The target is a YolD-like family protein from Flavobacteriales.

Target sequence: MKTTTLAGTPTLIQKEDIPNLRFPKEPLQRSKDEQSILRKTLRDSMVLGNIHHRKIRIVFQDEEGIKEVRTTIWAADDRFIVLKKGVSIPVDRVVEITF

Starting antibody Fv: VH: EVQLVQSGAEVKKPGSSVKVSCKASGYTFTDSVIHWVRQAPGQGLEWIGEIIVEDDEIKYNQKFKDRATLTVDKSTSTAYMELSSLRSEDTAVYYCARQPNWIEYLALDVWGQGTLVTVSS VL: DIQMTQSPSSVSASVGDRVTITCKASQSIRNLLAWYQQKPGKSPKLLIYKTGNLESGVPSRFSDSGSGTDFTLTISSLQPEDFATYFCQQTYDLPYTFGGGTKVEIK

Structure prediction before any mutation:
């Protein structure tokens, strides 16, 4: 799913910086359609990530604002995306995955 | 301007090896995957393998695994393909091609000009 | 290996005609298919990637469709510069195999 970032440009960070971030407990608001697309995108990202080892762009929102990381997904479940080196992002804070 | 510039044509004898170079410019080389594809005269395209530049991770078409070697030199932004134990059926144009290291772009968006390798006695 | 069967092997058409080329995969590749154009003596040029994504600078008369195993490339109004050979490539699984090509000849 691709989205417009009219509100601001995501801050590019390295995956190694993610453990220093703080995430609100409240999920980002999504429509039913957006949530369905995100789930499909996550499943496809895991399958294709295991075959190709290509980088994926993940846009997410912590307490400070919109950030992005560009790395390989190792695993994902309903709650977390696990990235290369074992770093994780809460799924409910994900804005967009470019896939 | 994104470019891949390959080394010149080669004439080789059966049993020898060839090493083709592919110099990248106009983008961050480590952000890409370099693929190698060949095309025999009048024929279709055959994928040889790829190297993920950032990681030096190589994947080969099994057909070529024992004879092909893919390498990169990050300091010169150059990829190399070496093919050993050459046979006459290896006569082809060899292309390098770029794929951005993004899952969205599983395709070859920039191609080198091709290197003709002729294997004859 | 995933085999890509491309048809027809050649087609002759007039300027302005609609040309359709098909590509069939031996197993599902979802939508991970790319199309390339190759003119004589030149390297291939990417037209479309991940079914439906037109590469920048490619004319809008080129489009594709398909999912799973059956894919088509359409040139809606053939132009003289479209004389070329067209290849599909699956990028779902290794090795990333190509179709055999379709030569489009302008009458």
């Amino acid at each position: 799913m691709k989205t417009t970032t009219l509100a601001g440009t995501p801050t590019l960070i390295q995956k190694e910086d993610i453990p220093n971030l703080r995430f609100p407990k409240e999920p980002l608001q999504r429509s039913k359609d957006e949530q369905s697309i995100l789930r499909k995108t996550l499943r496809d990202s895991m399958v294709l990530g295991n075959i190709h080892h290509r980088k994926i762009r993940i846009v997410f929102q912590d307490e400070e604002g919109i950030k992005e990381v560009r790395t390989t997904i190792w695993a994902a479940d309903d709650r977390f995306i696990v990235l290369k080196k074992g770093v994780s992002i809460p799924v409910d804070r994900v804005v967009e995955i470019t896939f | 301007e994104v470019q891949l510039v390959q080394s010149g044509a080669e004439v080789k004898k059966p049993g020898s090896s060839v090493k083709v170079s592919c110099k990248a410019s106009g983008y961050t080389f480590t952000d890409s995957v370099i693929h190698w594809v060949r095309q025999a005269p009048g024929q279709g395209l055959e994928w040889i393998g790829e190297i993920i530049v950032e990681d030096d991770e190589i994947k080969y078409n099994q057909k070529f695994k024992d004879r092909a070697t893919l390498t990169v030199d990050k300091s010169t932004s150059t990829a190399y393909m070496e093919l050993s134990s050459l046979r006459s059926e290896d006569t082809a144009v060899y292309y390098c091609a770029r794929q951005p290291n993004w899952i969205e772009y599983l395709a070859l968006d920039v191609w080198g000009q091709g290197t003709l390798v002729t294997v004859s006695s | 290996d995933i085999q890509m069967t491309q048809s027809p092997s050649s087609v002759s058409a007039s300027v302005g005609d609609r040309v359709t080329i098909t590509c069939k995969a031996s197993q599902s590749i979802r939508n991970l298919l790319a199309w390339y154009q190759q003119k004589p003596g030149k390297s291939p040029k990417l037209l479309i990637y991940k079914t439906g994504n037109l590469e920048s600078g490619v004319p809008s008369r080129f489009s594709d469709s398909g999912s799973g195993t059956d894919f088509t490339l359409t040139i809606s109004s053939l132009q003289p510069e479209d004389f070329a050979t067209y290849f599909c490539q699956q990028t779902y699984d290794l090795p990333y195999t190509f179709g055999g090509g379709t030569k489009v000849e302008i009458k």

The site comprises a helical stretch from Asp44 to His52, a largely basic segment from His53 to Arg57, the strand residues Arg70 and Lys84, and the C-terminal Thr98 and Phe99.

Binder residues carry H: for the heavy chain or L: for the light chain, and target residues have no prefix. Numbering is sequential along each chain. All structures and binding outcomes here are computed, and none has been tested by experiment.

## Round 1

H:p.Asp55Tyr replaces an acid in CDR-H2. Its original contacts are unknown, since the starting design cannot be placed reliably on the target. Introduced into the binder, the replacement gives a lower predicted affinity. The variant cannot be placed either, so no contact explains the result. The starting design stays.

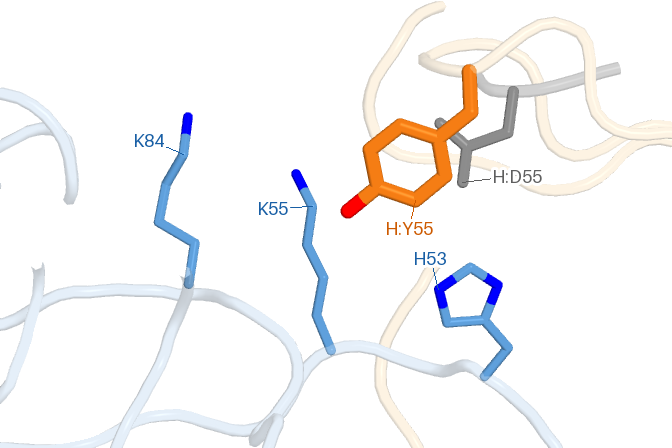
H:p.Asp55Tyr with target His53, Lys55 and Lys84; close-ups show the old side chain gray, the new one orange and target residues blue. Throughout, dashed lines are the polar contacts of just the one model drawn; the text goes by what most predictions agree on, which may be fewer bonds.

## Round 2

H:p.Gln99Glu in CDR-H3 comes with L:p.Thr91Ser in CDR-L3, again with no known prior contacts. The thing to know about this pair is that it greatly strengthens the predicted interaction. H:Glu99 forms a salt bridge with Arg54, and the L:Ser91 backbone hydrogen-bonds to His52. Charge pairing plausibly anchors the complex, though this round cannot apportion credit. Both replacements carry forward.

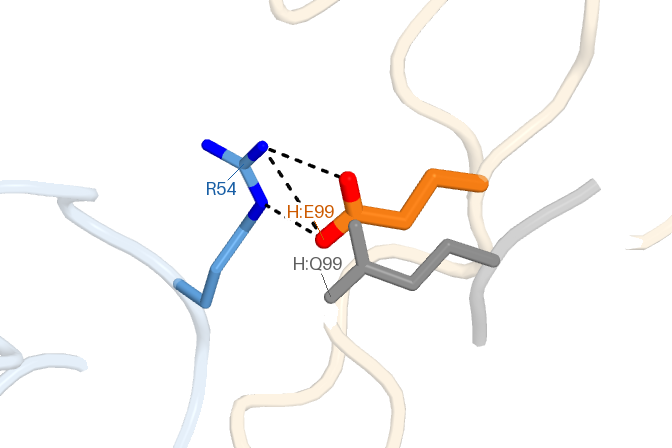
H:p.Gln99Glu with target Arg54.

## Round 3

H:p.Glu99Gln reverts the residue salt-bridged to Arg54, leaving L:Ser91 in place. It appears to impair modelled binding severely. Glutamine still hydrogen-bonds to Arg54 and rests against it, while several other contacts shift. The two side chains are similar in size, so the charge is probably what matters. H:Glu99 stays.

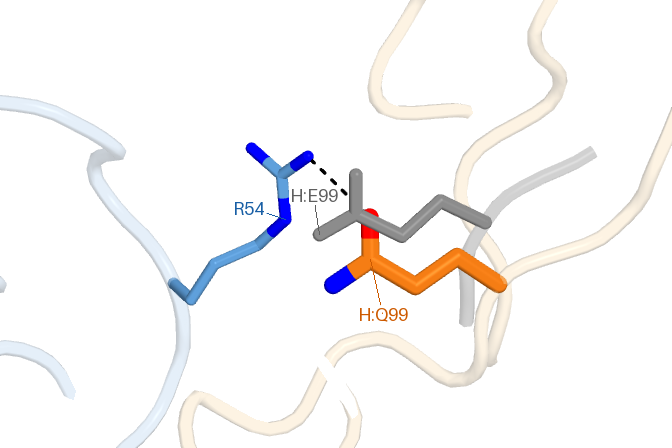
H:p.Glu99Gln with target Arg54.

## Round 4

L:p.Tyr96His alters a CDR-L3 ring that lies against His52 and hydrogen-bonds to Arg54. Predicted affinity, relative to the best design so far, decreases sharply. Histidine only grazes His52, the Arg54 bond is gone, and H:Ile52 loses its packing with His53. The shorter ring likely cannot span both partners, and tyrosine is kept.

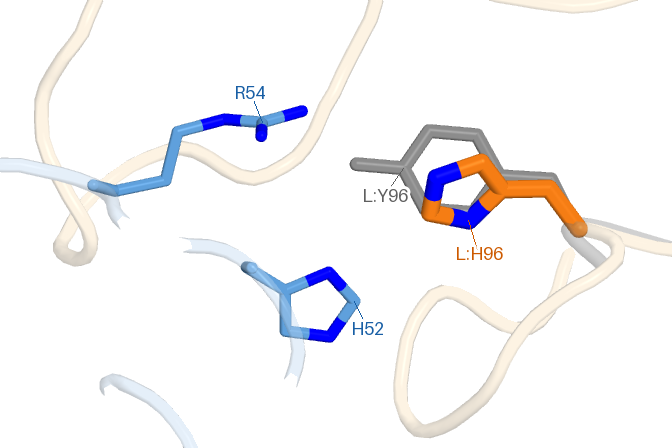
L:p.Tyr96His with target His52 and Arg54.

## Round 5

H:p.Asn101Tyr enlarges a CDR-H3 residue that just brushes His53, Arg54 and Lys55. Scored against the target, the variant shows a loss in predicted affinity. Tyrosine nevertheless leans on Arg54 and Lys55 and makes a main-chain hydrogen bond with Lys55. These added contacts do not explain the loss. Asparagine stays.

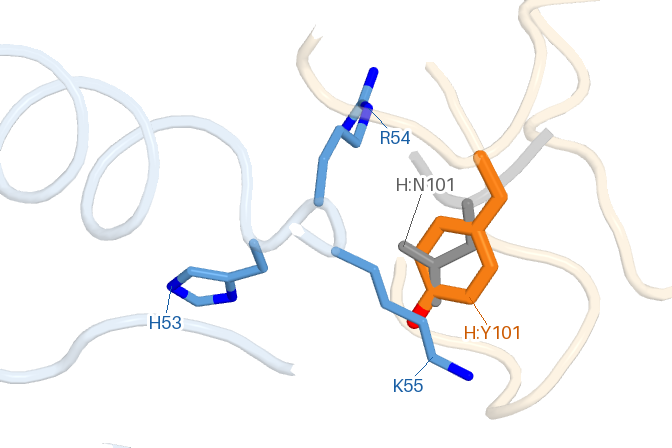
H:p.Asn101Tyr with target His53, Arg54 and Lys55.

## Round 6

H:p.Leu106Asp puts an acid where a CDR-H3 leucine sits against His52. Once introduced, it leaves predicted affinity badly compromised. No dependable binding geometry remains. A carboxylate is costly to remove from water, which may make it unsuitable here despite the basic residues nearby. Leucine is retained.

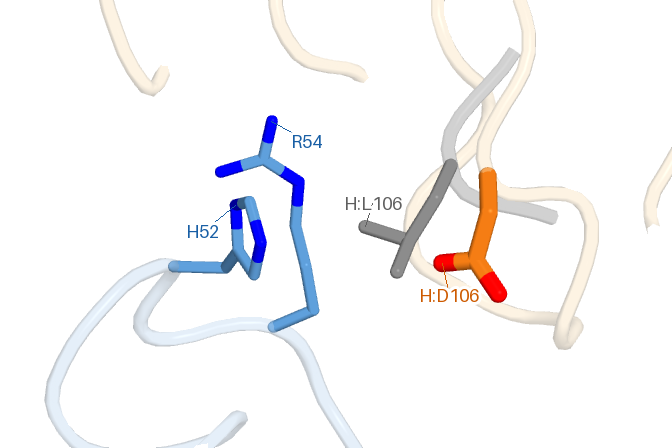
H:p.Leu106Asp, laid onto the earlier design's pose, with target His52 and Arg54.

## Round 7

L:p.Lys50Phe and L:p.Tyr96Gln come together. The CDR-L2 lysine hydrogen-bonds to the Phe99 backbone, and the tyrosine engages His52 and Arg54. The point about this pair is that it weakens the modelled interaction. L:Phe50 merely skims Leu48, L:Gln96 hardly reaches Arg54, and CDR-L3 loses further packing on Leu48 and His52. Either lost hydrogen bond could contribute. Neither replacement is kept.

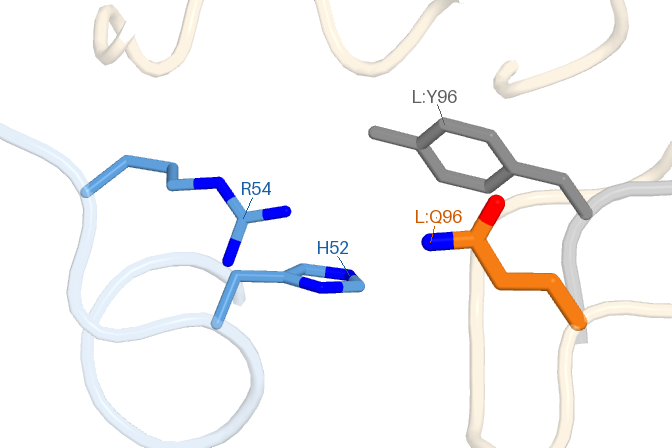
L:p.Tyr96Gln with target His52 and Arg54.

## Round 8

H:p.Trp102Gln and L:p.Tyr96Asn exchange two aromatics for amides. The CDR-H3 tryptophan lies on Lys55 and Arg70, while the tyrosine contacts His52 and Arg54. Together they appear to impair predicted binding heavily. The binder has no reliable placement, perhaps because two broad packing surfaces vanish at once. Their separate effects are unresolved, and both rings stay.

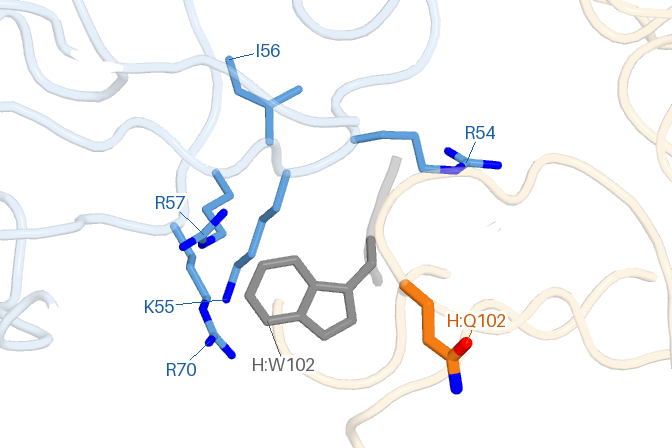
H:p.Trp102Gln with target Arg54, Lys55, Ile56, Arg57 and Arg70.

## Round 9

H:p.Trp102Tyr changes the ring resting on Lys55 and Arg70. Computed affinity, with the best design so far as reference, increases. Tyrosine keeps both contacts, and neighbouring H:Asn101 gains a main-chain hydrogen bond with Lys55. The smaller ring may let the loop settle against the target backbone. H:Tyr102 carries forward.

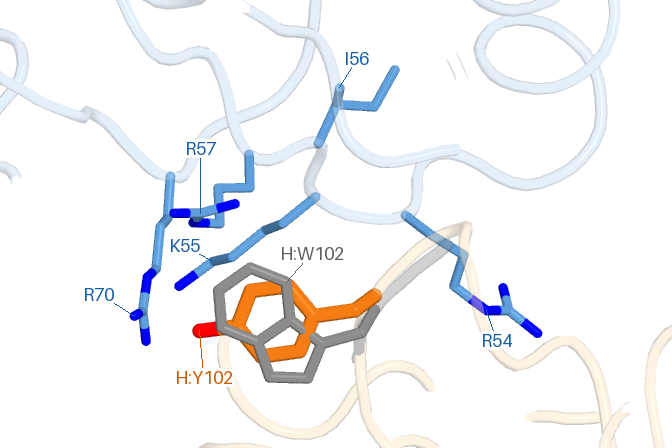
H:p.Trp102Tyr with target Arg54, Lys55, Ile56, Arg57 and Arg70.

## Round 10

H:p.Lys59Asn removes a CDR-H2 positive charge close to the likewise positive Arg54. Against the target, this variant registers a loss in predicted affinity. Asparagine makes no consistent contact, and H:Ile52 no longer packs against His53. The long lysine may support local packing enough to outweigh any repulsion, and it stays.

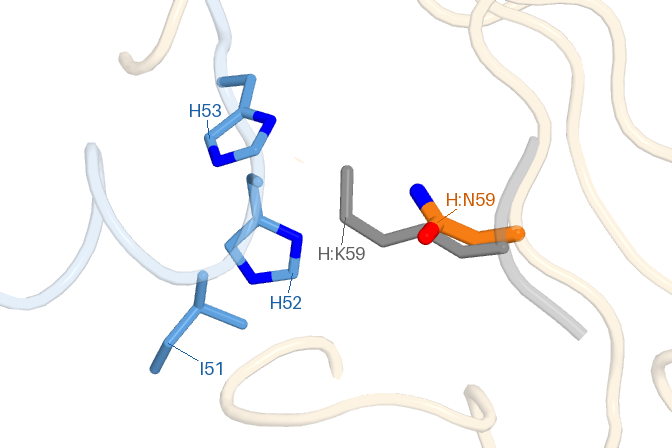
H:p.Lys59Asn with target Ile51, His52 and His53.

## Round 11

L:p.Leu32Val shortens a CDR-L1 side chain that meets Leu48. Introduced into the binder, it gives an improved predicted affinity. Valine still meets Leu48, now joined by H:Leu106, while Arg57 gains packing from H:Tyr102 and a salt bridge from H:Glu104. Less bulk here probably lets CDR-H3 seat more fully. L:Val32 carries forward.

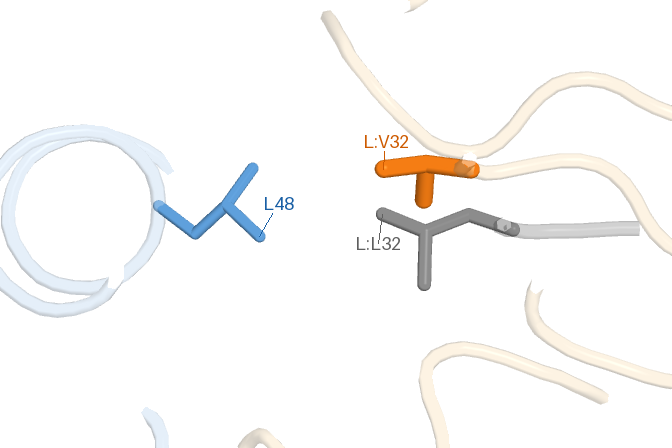
L:p.Leu32Val with target Leu48.

## Round 12

H:p.Tyr102Trp restores the larger ring where tyrosine touches Lys55, Arg57 and Arg70. The thing to know is that it greatly weakens the predicted interaction. Tryptophan keeps those partners and adds Ile56, but H:Glu104 loses its Arg57 salt bridge and its Thr98 contact. The extra bulk seems to come at that neighbour's expense. Tyrosine stays.

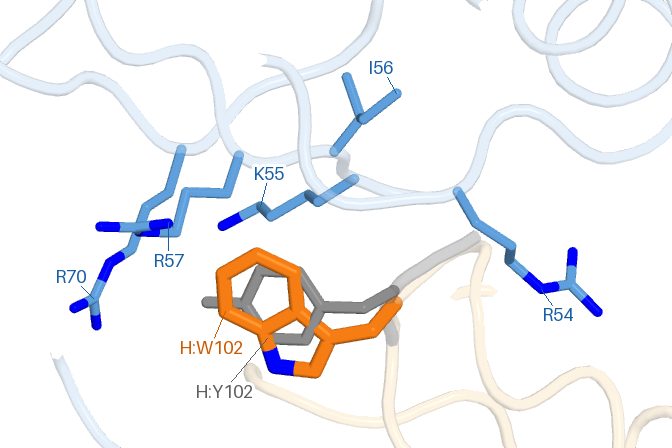
H:p.Tyr102Trp with target Arg54, Lys55, Ile56, Arg57 and Arg70.

## Round 13

H:p.Tyr102Asp and H:p.Leu106Asp add two acids to CDR-H3. The tyrosine lies on Lys55, Arg57 and Arg70, and the leucine on Leu48 and His52. The pair appears to impair computed binding severely. No trustworthy complex emerges, as with H:p.Leu106Asp alone, so the share of H:Asp102 is unknown. Added charge apparently cannot compensate for lost packing, and both are dropped.

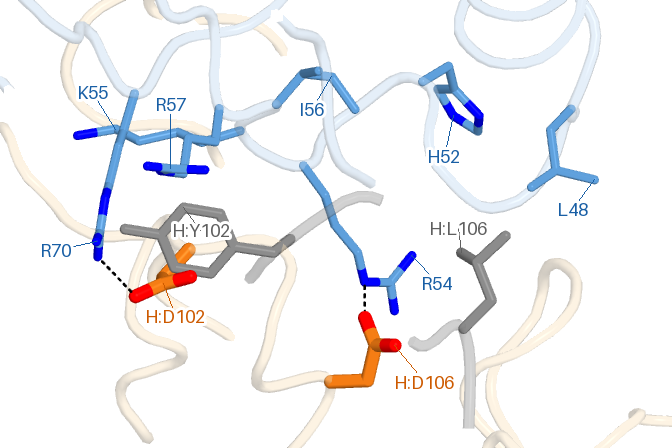
H:p.Tyr102Asp and H:p.Leu106Asp with target Leu48, His52, Arg54 through Arg57, and Arg70.

## Round 14

H:p.Ile103Tyr changes a CDR-H3 residue nestled among Leu48, Arg54, Ile56 and Phe99, with a main-chain hydrogen bond to Lys55. Predicted affinity falls far below that of the best design so far. Tyrosine packs widely and adds hydrogen bonds to the backbones of Leu48, Gly49, His53 and Arg54. However, it gives up Ile56, H:Leu106 loses Leu48, and both H:Glu104 and L:Lys50 lose their packing with Phe99. The ring may wedge the surrounding interface apart. Isoleucine stays.

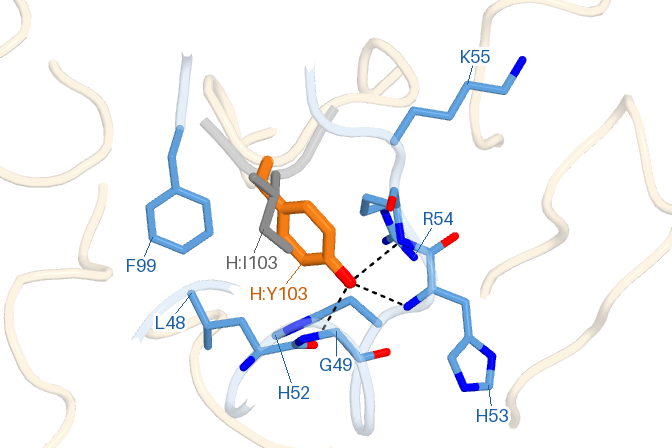
H:p.Ile103Tyr with target Leu48, Gly49, His52 through Lys55, and Phe99.

## Round 15

H:p.His35Gln alters a CDR-H1 residue in marginal contact with Arg54. Scored against the target, the variant shows essentially no change in predicted affinity. Glutamine's contact with Arg54 is just as faint, suggesting that neither side chain contributes much. Histidine is kept.

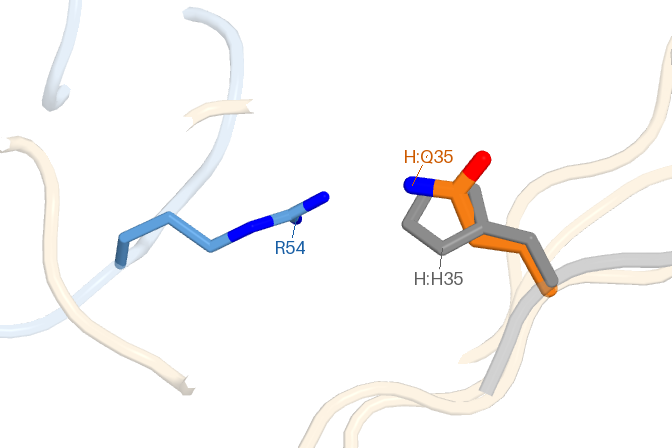
H:p.His35Gln with target Arg54.

## Round 16

H:p.Ile52Tyr accompanies H:p.Tyr102Asp. The CDR-H2 isoleucine lightly touches His52, His53 and Arg54, and the tyrosine covers Lys55, Arg57 and Arg70. Introduced together, they give a much lower predicted affinity. The binder's position becomes uncertain. Crowding from H:Tyr52, loss of the H:Tyr102 ring, or both could be responsible. Neither is adopted.

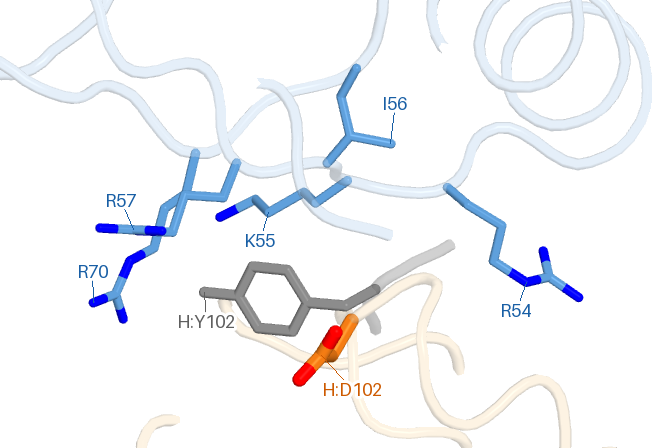
H:p.Tyr102Asp with target Arg54, Lys55, Ile56, Arg57 and Arg70.

## Round 17

H:p.Glu99Gln recurs in the current background, where glutamate both packs against Arg54 and forms a salt bridge with it. The main point is that it greatly weakens the modelled interaction. Glutamine makes only a hydrogen bond to Arg54, and Arg57 loses its H:Tyr102 packing and H:Glu104 salt bridge. The charge pair may help hold the rest of the loop in register. Glutamate stays.

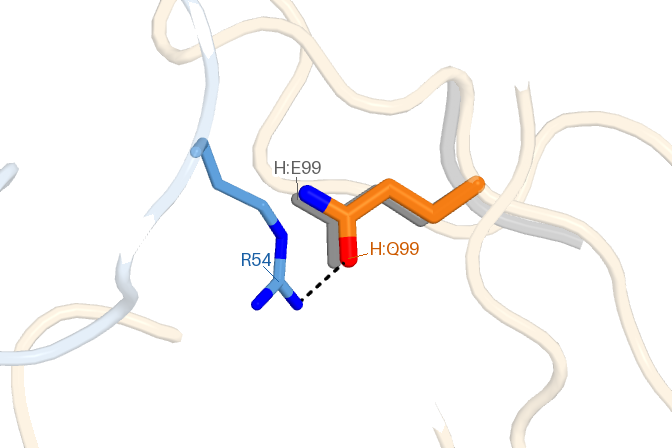
H:p.Glu99Gln beside target Arg54.

## Round 18

H:p.Glu104Ser trims the CDR-H3 acid that pairs with Arg57 and lies against Thr98 and Phe99. It appears to impair predicted binding strongly. Serine retains only Phe99, and H:Tyr102 also loses Arg57. Both charge and reach probably count, and glutamate is retained.

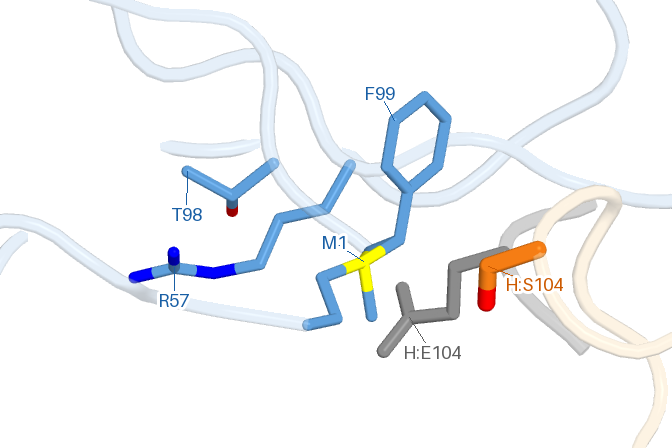
H:p.Glu104Ser with target Met1, Arg57, Thr98 and Phe99.

## The resulting design

The highest-ranked variant is that of round 11, carrying H:p.Gln99Glu, H:p.Trp102Tyr, L:p.Leu32Val and L:p.Thr91Ser. Its predicted binding is far better than the starting design's, and its interface is modelled with confidence.

Final sequence: VH: EVQLVQSGAEVKKPGSSVKVSCKASGYTFTDSVIHWVRQAPGQGLEWIGEIIVEDDEIKYNQKFKDRATLTVDKSTSTAYMELSSLRSEDTAVYYCAREPNYIEYLALDVWGQGTLVTVSS VL: DIQMTQSPSSVSASVGDRVTITCKASQSIRNVLAWYQQKPGKSPKLLIYKTGNLESGVPSRFSDSGSGTDFTLTISSLQPEDFATYFCQQSYDLPYTFGGGTKVEIK

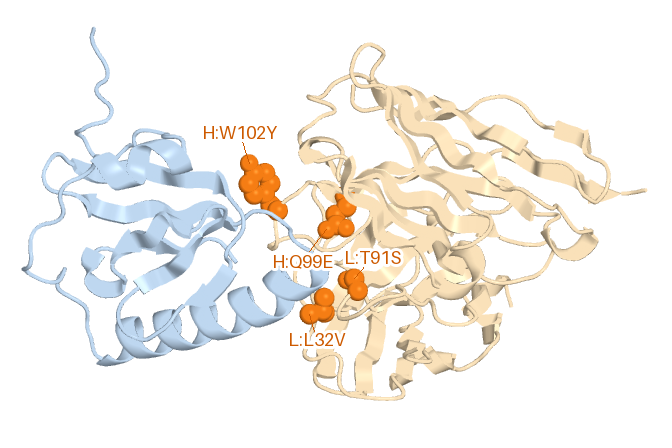
The whole final complex, with the target pale blue, the binder pale orange and side chains that differ from the start as orange spheres.

## What the target wants

The predictions favor acids placed precisely against the target's basic residues. H:Glu99 pairs with Arg54 and H:Glu104 with Arg57, and the neutral replacements tried at either are very costly. H:Glu50, H:Glu54 and H:Asp55 add salt bridges to Arg54, Lys55 and Lys84, respectively.

Around Leu48 they favor aliphatic side chains of modest size: H:Ile103, H:Leu106 and L:Val32. Tyrosine is the preferred residue among those tried at H:102, across Lys55, Arg57 and Arg70, and at L:96, between His52 and Arg54. Hydrogen bonds from the binder's backbone complete the fit, with H:Asn101 and H:Ile103 holding Lys55, and L:Ser91 and L:Tyr92 holding His52.

The predictions argue against extra bulk at H:101 through H:103, an acid at H:106, and trading H:Lys59 for asparagine to remove an apparent repulsion. A side chain that adds contacts of its own can still lower predicted affinity, so each replacement is best judged by what the whole interface keeps.